# Minibinder substitutions against a Bilophila type III secretion system chaperone

Target, a type III secretion system chaperone from Bilophila: MTAQELLQELGNVLGIKPQCGEAGTCRIFFDDDAVDFEAVDETFFLIAEVGSVPAGNREAVYARLLTANLFGAQTGGATLGLNEDKGIVVLHRALPLPSDYAPFEVALERFVKSLRYWKEWFALAASAPAAPSNEGAFVPGQGMMRV

Starting minibinder: MSLDDDIPVEEARVEELDPDEDGNRVYRVELLTDGRWYRVTFVSGNRIRMSRLDGDRPSPAVFSFRIARAARALLEEAQ

This is the structural model for those sequences.
């Protein structure tokens, strides 16, 4: 399937019509989460804004993002990138074209789930006090390495 | 296909609810495998809404194509 055929089938499955701009970029909202779809040559990009980089604690935030990106383990196989010019974090994934619909849907569902998780993570980070964490900050899995 | 053996509610039960404030069609889905209830709204533009239901109170849910498909497929089979 081409990018257009994939999006048409997706619209049929979801009972909606993707809104496409003049540049051929299409958008679907999953609740309040926007996902952009852009075809460039033989690549179909999924793109979404996750949140703003907070004013403080950037080292911890970037370390968390790098950890999440390792093998795509905590991003559903997508990538968390920094748009430095806008000070925002973007979730993105490149998919091959042509594609069957089923692997596209699997990839998109993982992307939407990751997008919701990371938007919630950034929302919680924005509401937290800007006080530094004390020593011995709990990190899942570090105690397991001791045993 | 109208065979009794083709009853649509093997994994899910779907019910149409009153439209929302904007007149969008709203559906309630029960996943029979886990007993959880979800609300799905198919907005005719470019938006789908999905929430979990605790009684009549909606709460945040993670989007699932399985829930969205259950709402669509079972309603095409429903009378």
């Amino acid at each position: 399937m081409t990018a257009q055929e994939l999006l048409q089938e997706l619209g049929n499955v979801l009972g909606i019509k993707p809104q496409c701009g003049e540049a051929g970029t299409c958008r679907i909202f999953f609740d309040d989460d926007a996902v952009d779809f852009e075809a460039v040559d033989e690549t179909f990009f999924l793109i979404a804004e996750v949140g703003s980089v907070p004013a403080g604690n950037r080292e911890a935030v970037y370390a968390r993002l790098l950890t999440a990106n390792l093998f795509g383990a905590q991003t559903g196989g997508a990538t968390l990138g920094l748009n430095e010019d806008k000070g925002i974090v973007v979730l993105h994934r490149a998919l091959p074209l042509p594609s069957d619909y089923a692997p596209f849907e699997v990839a998109l569902e993982r992307f939407v789930k990751s997008l919701r998780y990371w938007k919630e993570w950034f929302a919680l980070a924005a509401s937290a006090p800007a006080a530094p964490s004390n020593e011995g900050a709990f990190v899942p899995g570090q105690g397991m390495m001791r045993v | 296909m109208s065979l009794d053996d083709d009853i649509p509610v093997e994994e899910a039960r779907v019910e149409e609810l009153d439209p929302d404030e904007d007149g969008n069609r709203v559906y309630r889905v029960e996943l029979l495998t886990d007993g959880r209830w979800y609300r799905v709204t198919f907005v005719s533009g470019n938006r789908i809404r999905m929430s979990r239901l605790d009684g009549d109170r909606p709460s945040p849910a993670v989007f699932s194509f399985r829930i969205a498909r259950a709402a669509r497929a079972l309603l095409e089979e429903a009378q």

All structures and binding outcomes here were predicted by computation, not measured.

## The binder's strands and nearby contacts

The first mutant, with proline in place of the binder's Gly45, was predicted to bind about as well as the starting design, which remained the baseline. Both residues made a backbone hydrogen bond with the target's Lys17, so this loop appeared to accommodate the rigid ring.

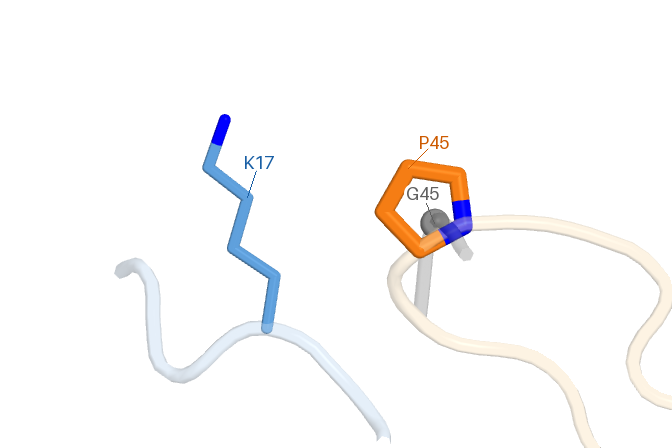
Proline in place of Gly45 near Lys17, with the old side chain gray, the new one orange and target residues blue. The close-ups each come from a single predicted structure, whose polar contacts are dashed; the discussion ignores those that don't recur across predictions.

With valine in place of Ile48 and tyrosine in place of Phe63, predicted binding was far worse. Ile48, in the binder's fourth strand, had paired with the backbone of target Phe29 and Asp31 and rested on Phe30. Phe63, in a loop, had touched target Leu14, Phe30 and Val112. The mutant could not be placed reliably on the target. A shorter side chain or an added hydroxyl might have disturbed this hydrophobic patch, but their effects could not be separated.

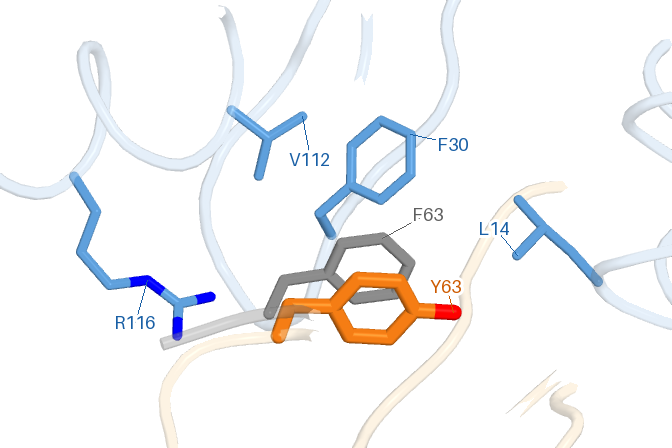
Tyrosine in place of Phe63, with target Leu14, Phe30, Val112 and Arg116.

A binder carrying tyrosine in place of Phe42 and asparagine in place of Arg72 outperformed the baseline in predicted binding and replaced it. In the third strand, Tyr42 kept the contact with target Gly15, reached Ile16 and hydrogen-bonded to the backbone of Leu14. On the binder's helix, Asn72 kept arginine's bond to the target's Asn12 backbone, added one to that of Val13, and lay against Leu14 and Gly15. Both plausibly satisfied exposed backbone groups where a target helix ends, though neither could be credited alone.

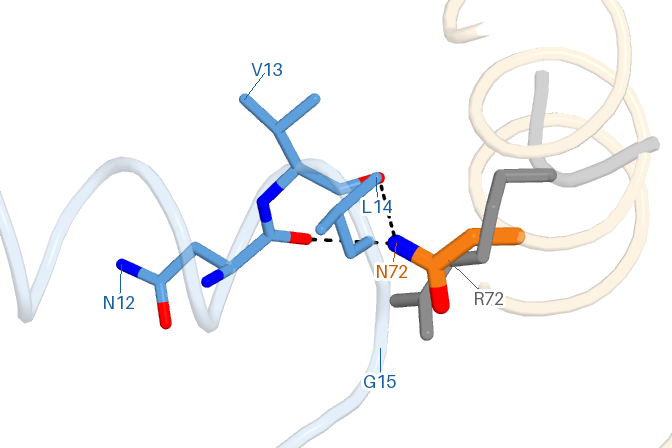
Asparagine in place of Arg72, with target Asn12, Val13, Leu14 and Gly15.

## Charged contacts on the helix and strand

For isoleucine in place of Arg69, predicted binding held steady, and the baseline was kept. This helix position lost its salt bridge with target Glu105 but still touched Val13, while binder Ile48 gained contacts with target Leu14 and Ile16. The salt bridge seemed dispensable.

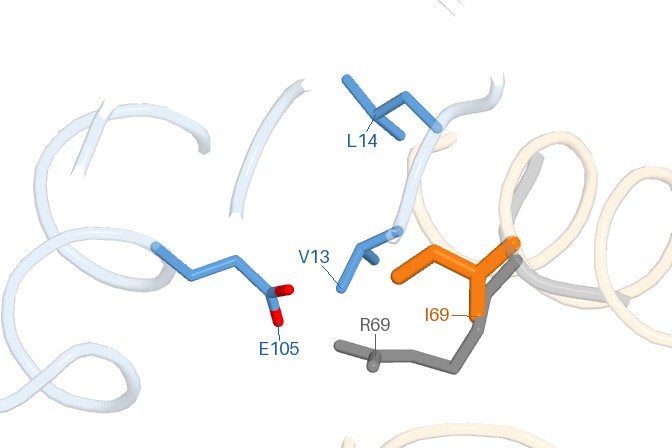
Isoleucine in place of Arg69, with target Val13, Leu14 and Glu105.

Glutamine in place of Arg47, together with histidine in place of Arg69, brought no real change in predicted binding and was not adopted. Their salt bridges with target Asp32 and Glu105, respectively, became hydrogen bonds, and Gln47 still rested on target Phe29. Polar partners apparently served these acids about as well as charged ones.

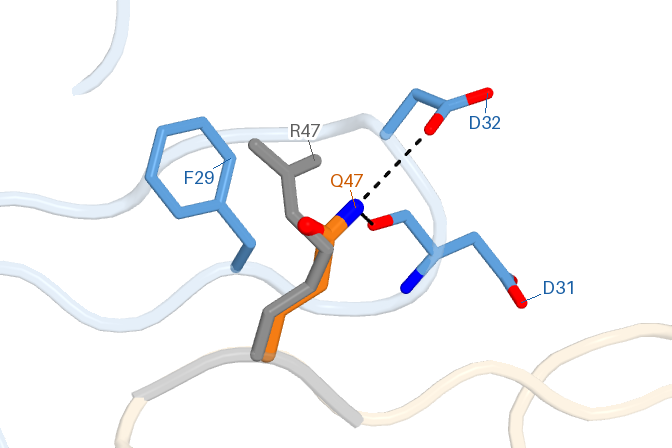
Glutamine in place of Arg47, with target Phe29, Asp31 and Asp32.

## The start of the binder's helix

With lysine in place of Ser64, the binder was expected to bind far worse. The loop serine had only grazed target Glu109. Lysine formed a salt bridge with target Asp31, but the binder shifted and its Phe63 left target Leu14, Phe30 and Val112. The new charge pair probably came at the cost of the wider fit.

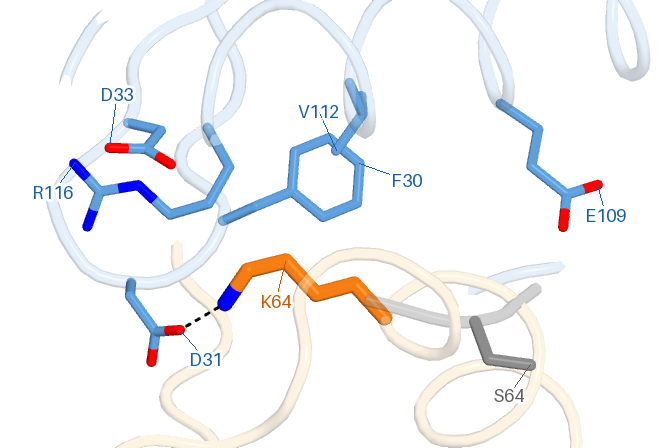
Lysine in place of Ser64, with target residues including Phe30, Asp31 and Glu109.

The mutant carrying tryptophan in place of Phe65 fell short of the baseline in modelled binding. Phe65 had sat against target Leu10, Leu14, Glu105, Leu108 and Glu109. Tryptophan also reached Phe30 and Val112, but lost the backbone hydrogen bond with Glu109, and binder Phe63 lost target Leu14 and Val112. The larger ring may have crowded the site.

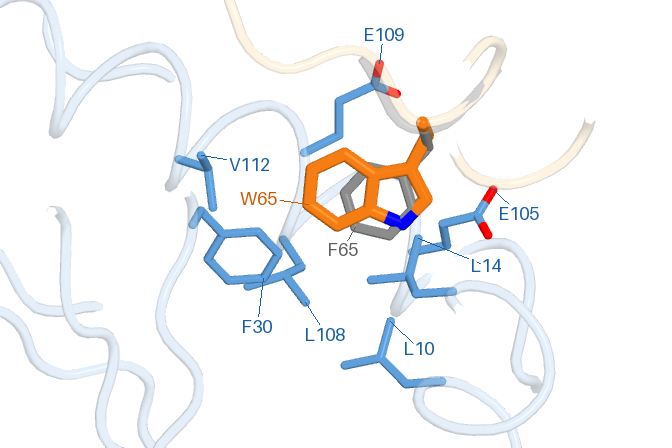
Tryptophan in place of Phe65, with target residues including Leu14, Phe30, Glu109 and Val112.

With lysine in place of Tyr42 and leucine in place of Phe65, predicted binding worsened. Lys42 kept the bond to the target's Leu14 backbone but lost Ile16. Leu65 gained target Phe30 while giving up Leu10, Leu14 and Glu105. Either loss of an aromatic ring could have been responsible.

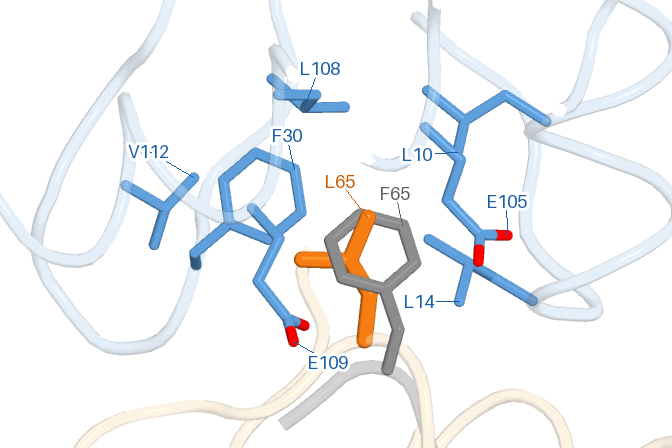
Leucine in place of Phe65, with target residues including Leu10, Leu14, Phe30 and Leu108.

Asparagine in place of Phe65 left predicted binding about level, so phenylalanine stayed. Asn65 gave up the target's leucines, lay against Glu105 and Glu109, and hydrogen-bonded to the Glu105 backbone. Binder Ala68 now touched target Leu14. These gains may have offset the lost ring, suggesting that the position did not strictly need a hydrophobic residue.

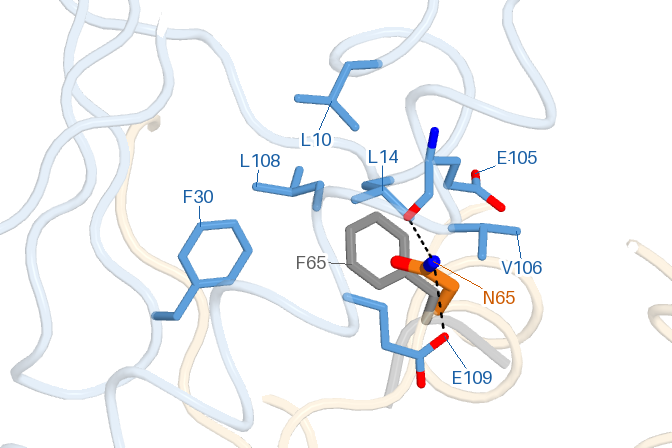
Asparagine in place of Phe65, with target residues including Leu14, Glu105 and Glu109.

With tyrosine in place of Ser64, the binder was predicted to bind less well. Tyrosine reached much further than serine, touching target Phe30 and Val112 and hydrogen-bonding to Asp31 and Arg116. Yet binder Phe63 lost the same hydrophobic partners as with Lys64. Both large replacements seemed to displace their neighbor.

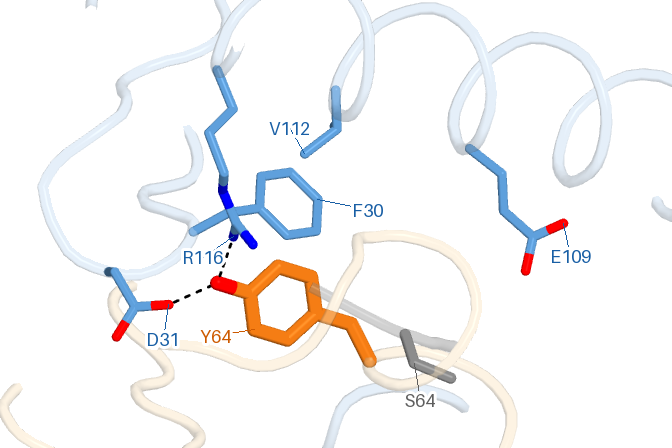
Tyrosine in place of Ser64, with target Phe30, Asp31, Glu109, Val112 and Arg116.

## The strand pairing and the helix face

A binder with glycine in place of Ile48 and leucine in place of Met50 fell far below the baseline in predicted binding. The original residues had made backbone hydrogen bonds with the target's strand at Phe29 and Asp31, whereas their replacements hardly touched it. Binder Tyr42 also lost target Leu14 and Ile16. Glycine is flexible and offers no side chain to pack, so it may have loosened the pairing, but it was not tested alone.

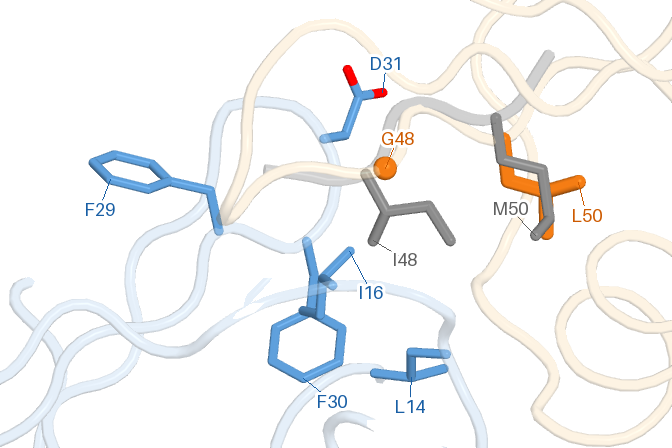
Glycine in place of Ile48 and leucine in place of Met50, with target residues including Phe29, Phe30 and Asp31.

For proline in place of Glu76, computed binding was essentially unchanged, and the substitution was dropped. The glutamate had only brushed target Asn12, and proline made no lasting contact. Proline usually disrupts helices, but near the end of this one it probably disturbed little.

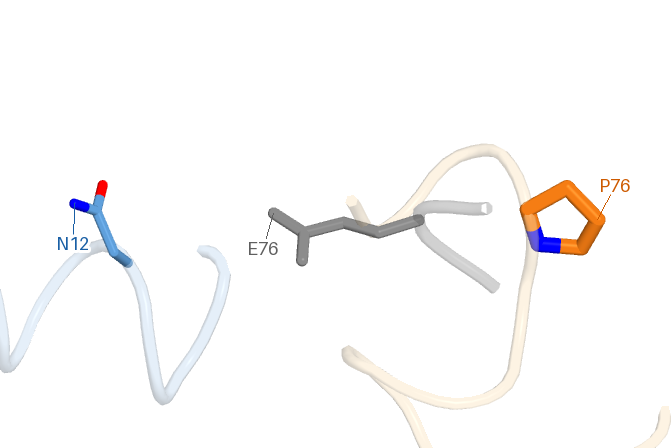
Proline in place of Glu76, with target Asn12.

Arginine in place of Phe65, combined with valine in place of Ala68, caused a large drop in predicted binding. Arg65 formed salt bridges with target Glu105 and Glu109 but abandoned the leucines. Val68 pressed on target Leu14, which alanine had scarcely reached. Since Asn65 had been tolerated, lost leucine contacts alone seemed an insufficient explanation. The long charged side chain or the extra bulk at 68 could have been the cause.

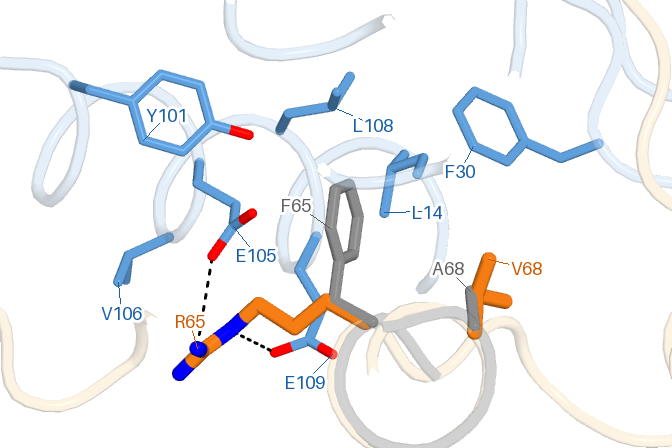
Arginine in place of Phe65 and valine in place of Ala68, with target residues including Leu14, Glu105 and Glu109.

## The binder's loops and their neighbors

With arginine in place of Ala61, the binder was predicted to bind better and became the baseline. Alanine had made only a faint contact with target Arg116, and arginine put a like charge near it, which would normally be unfavorable. Elsewhere, binder Ile48 gained target Ile16, and binder Phe65 gained target Phe30 and Val112 as Phe63 lost Leu14 and Val112. The contacts did not clearly explain the gain.

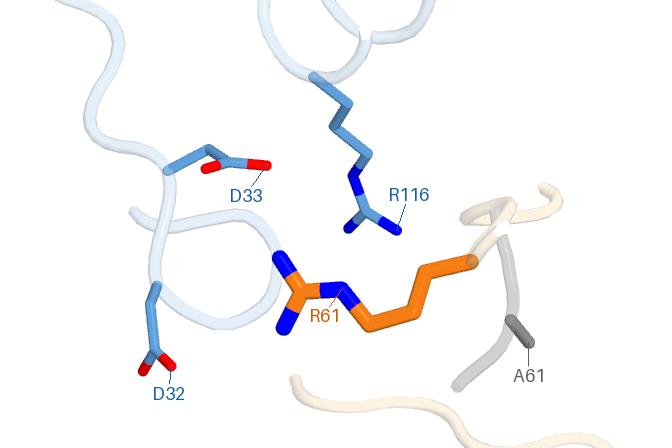
Arginine in place of Ala61, with target Asp32, Asp33 and Arg116.

The mutant carrying methionine in place of Leu3 and leucine in place of Ala68 trailed this baseline by a wide margin in modelled binding. Leu3, near the binder's N-terminus, had rested on target Tyr101 and Ala102, while methionine found no stable partner. Leu68 pushed against target Leu14, as Val68 had. Lost terminal packing or crowding at the helix could each have contributed.

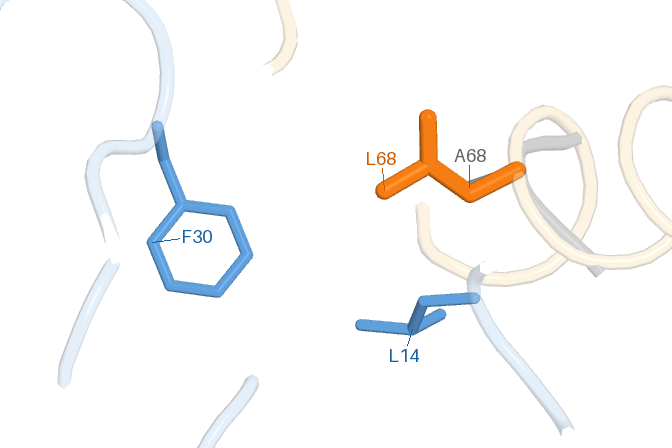
Leucine in place of Ala68, with target Leu14 and Phe30.

With leucine in place of Phe63, predicted binding improved, and this mutant became the baseline. Phe63 had by then been touching target Phe30 and Arg116. Leucine instead lay along the target helix at Val112, Lys113 and Arg116, while binder Ile48 gained Phe30 and binder Met1 gained target Val106. The smaller side chain may have let the surrounding residues settle better.

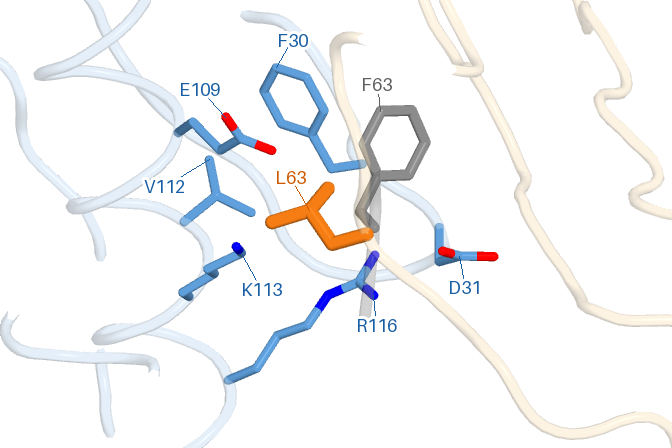
Leucine in place of Phe63, with target residues including Phe30, Val112, Lys113 and Arg116.

Proline in place of Gly45, tried on this baseline, was predicted to bind far worse and was discarded. The backbone bond with target Lys17 survived, but binder Met1 lost target Pro103 and Val106, and binder Leu3 lost target Tyr101. The local contacts did not explain the drop. A substitution that was neutral in the starting design had become costly in this background.

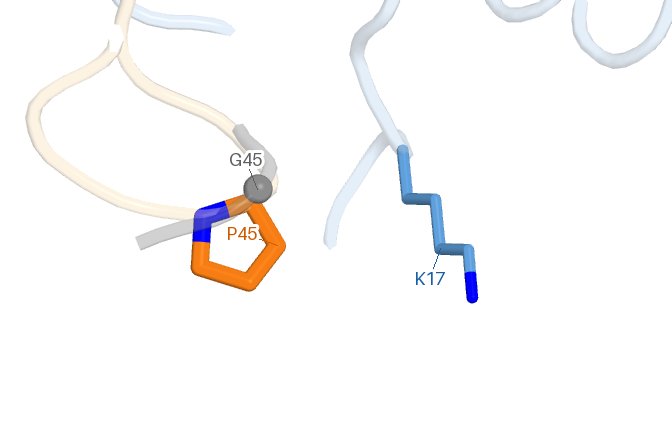
Proline in place of Gly45, with target Lys17.

## The whole interface

The best design carried Tyr42, Arg61, Leu63 and Asn72, and was predicted to bind far better than the start, with a confidently modelled interface.

Its sequence: MSLDDDIPVEEARVEELDPDEDGNRVYRVELLTDGRWYRVTYVSGNRIRMSRLDGDRPSPRVLSFRIARAANALLEEAQ

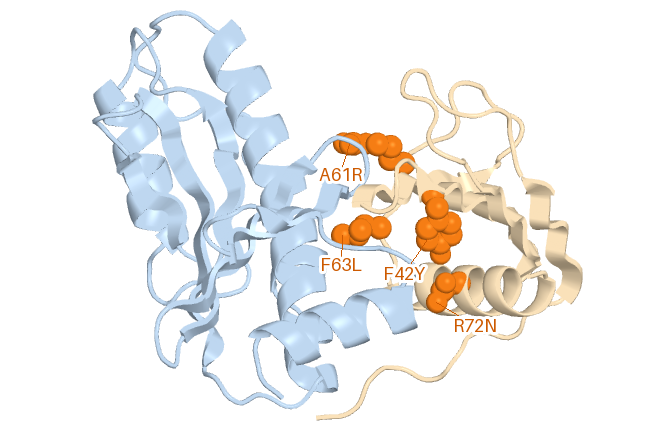
The final complex, with the target pale blue, the binder pale orange and the side chains that differ from the start as orange spheres.

The predictions favored a binder whose strand at positions 46 to 50 paired with the target backbone at Phe29 and Asp31, with hydrophobic Ile48 covering target Ile16 and Phe30. Binder Tyr42 and Asn72, favored as a pair, offered hydrogen bonds to the target backbone from Asn12 to Leu14. Leucine suited binder position 63, against target Val112, Lys113 and Arg116. Arginine was preferred at 61 and, in the best design, formed a salt bridge with target Asp33. Binder Phe65 spanned target Leu14, Phe30 and Leu108, although asparagine had done about as well on an earlier baseline. Positive charge appeared optional at binder positions 47 and 69.

The predictions argued against large side chains at binder position 64, tryptophan at 65 and, in the best design, proline at 45. More tentatively, because these substitutions came in pairs, they favored keeping Leu3, Ile48 and a small residue at 68. Added salt bridges or contacts did not by themselves ensure better predicted binding.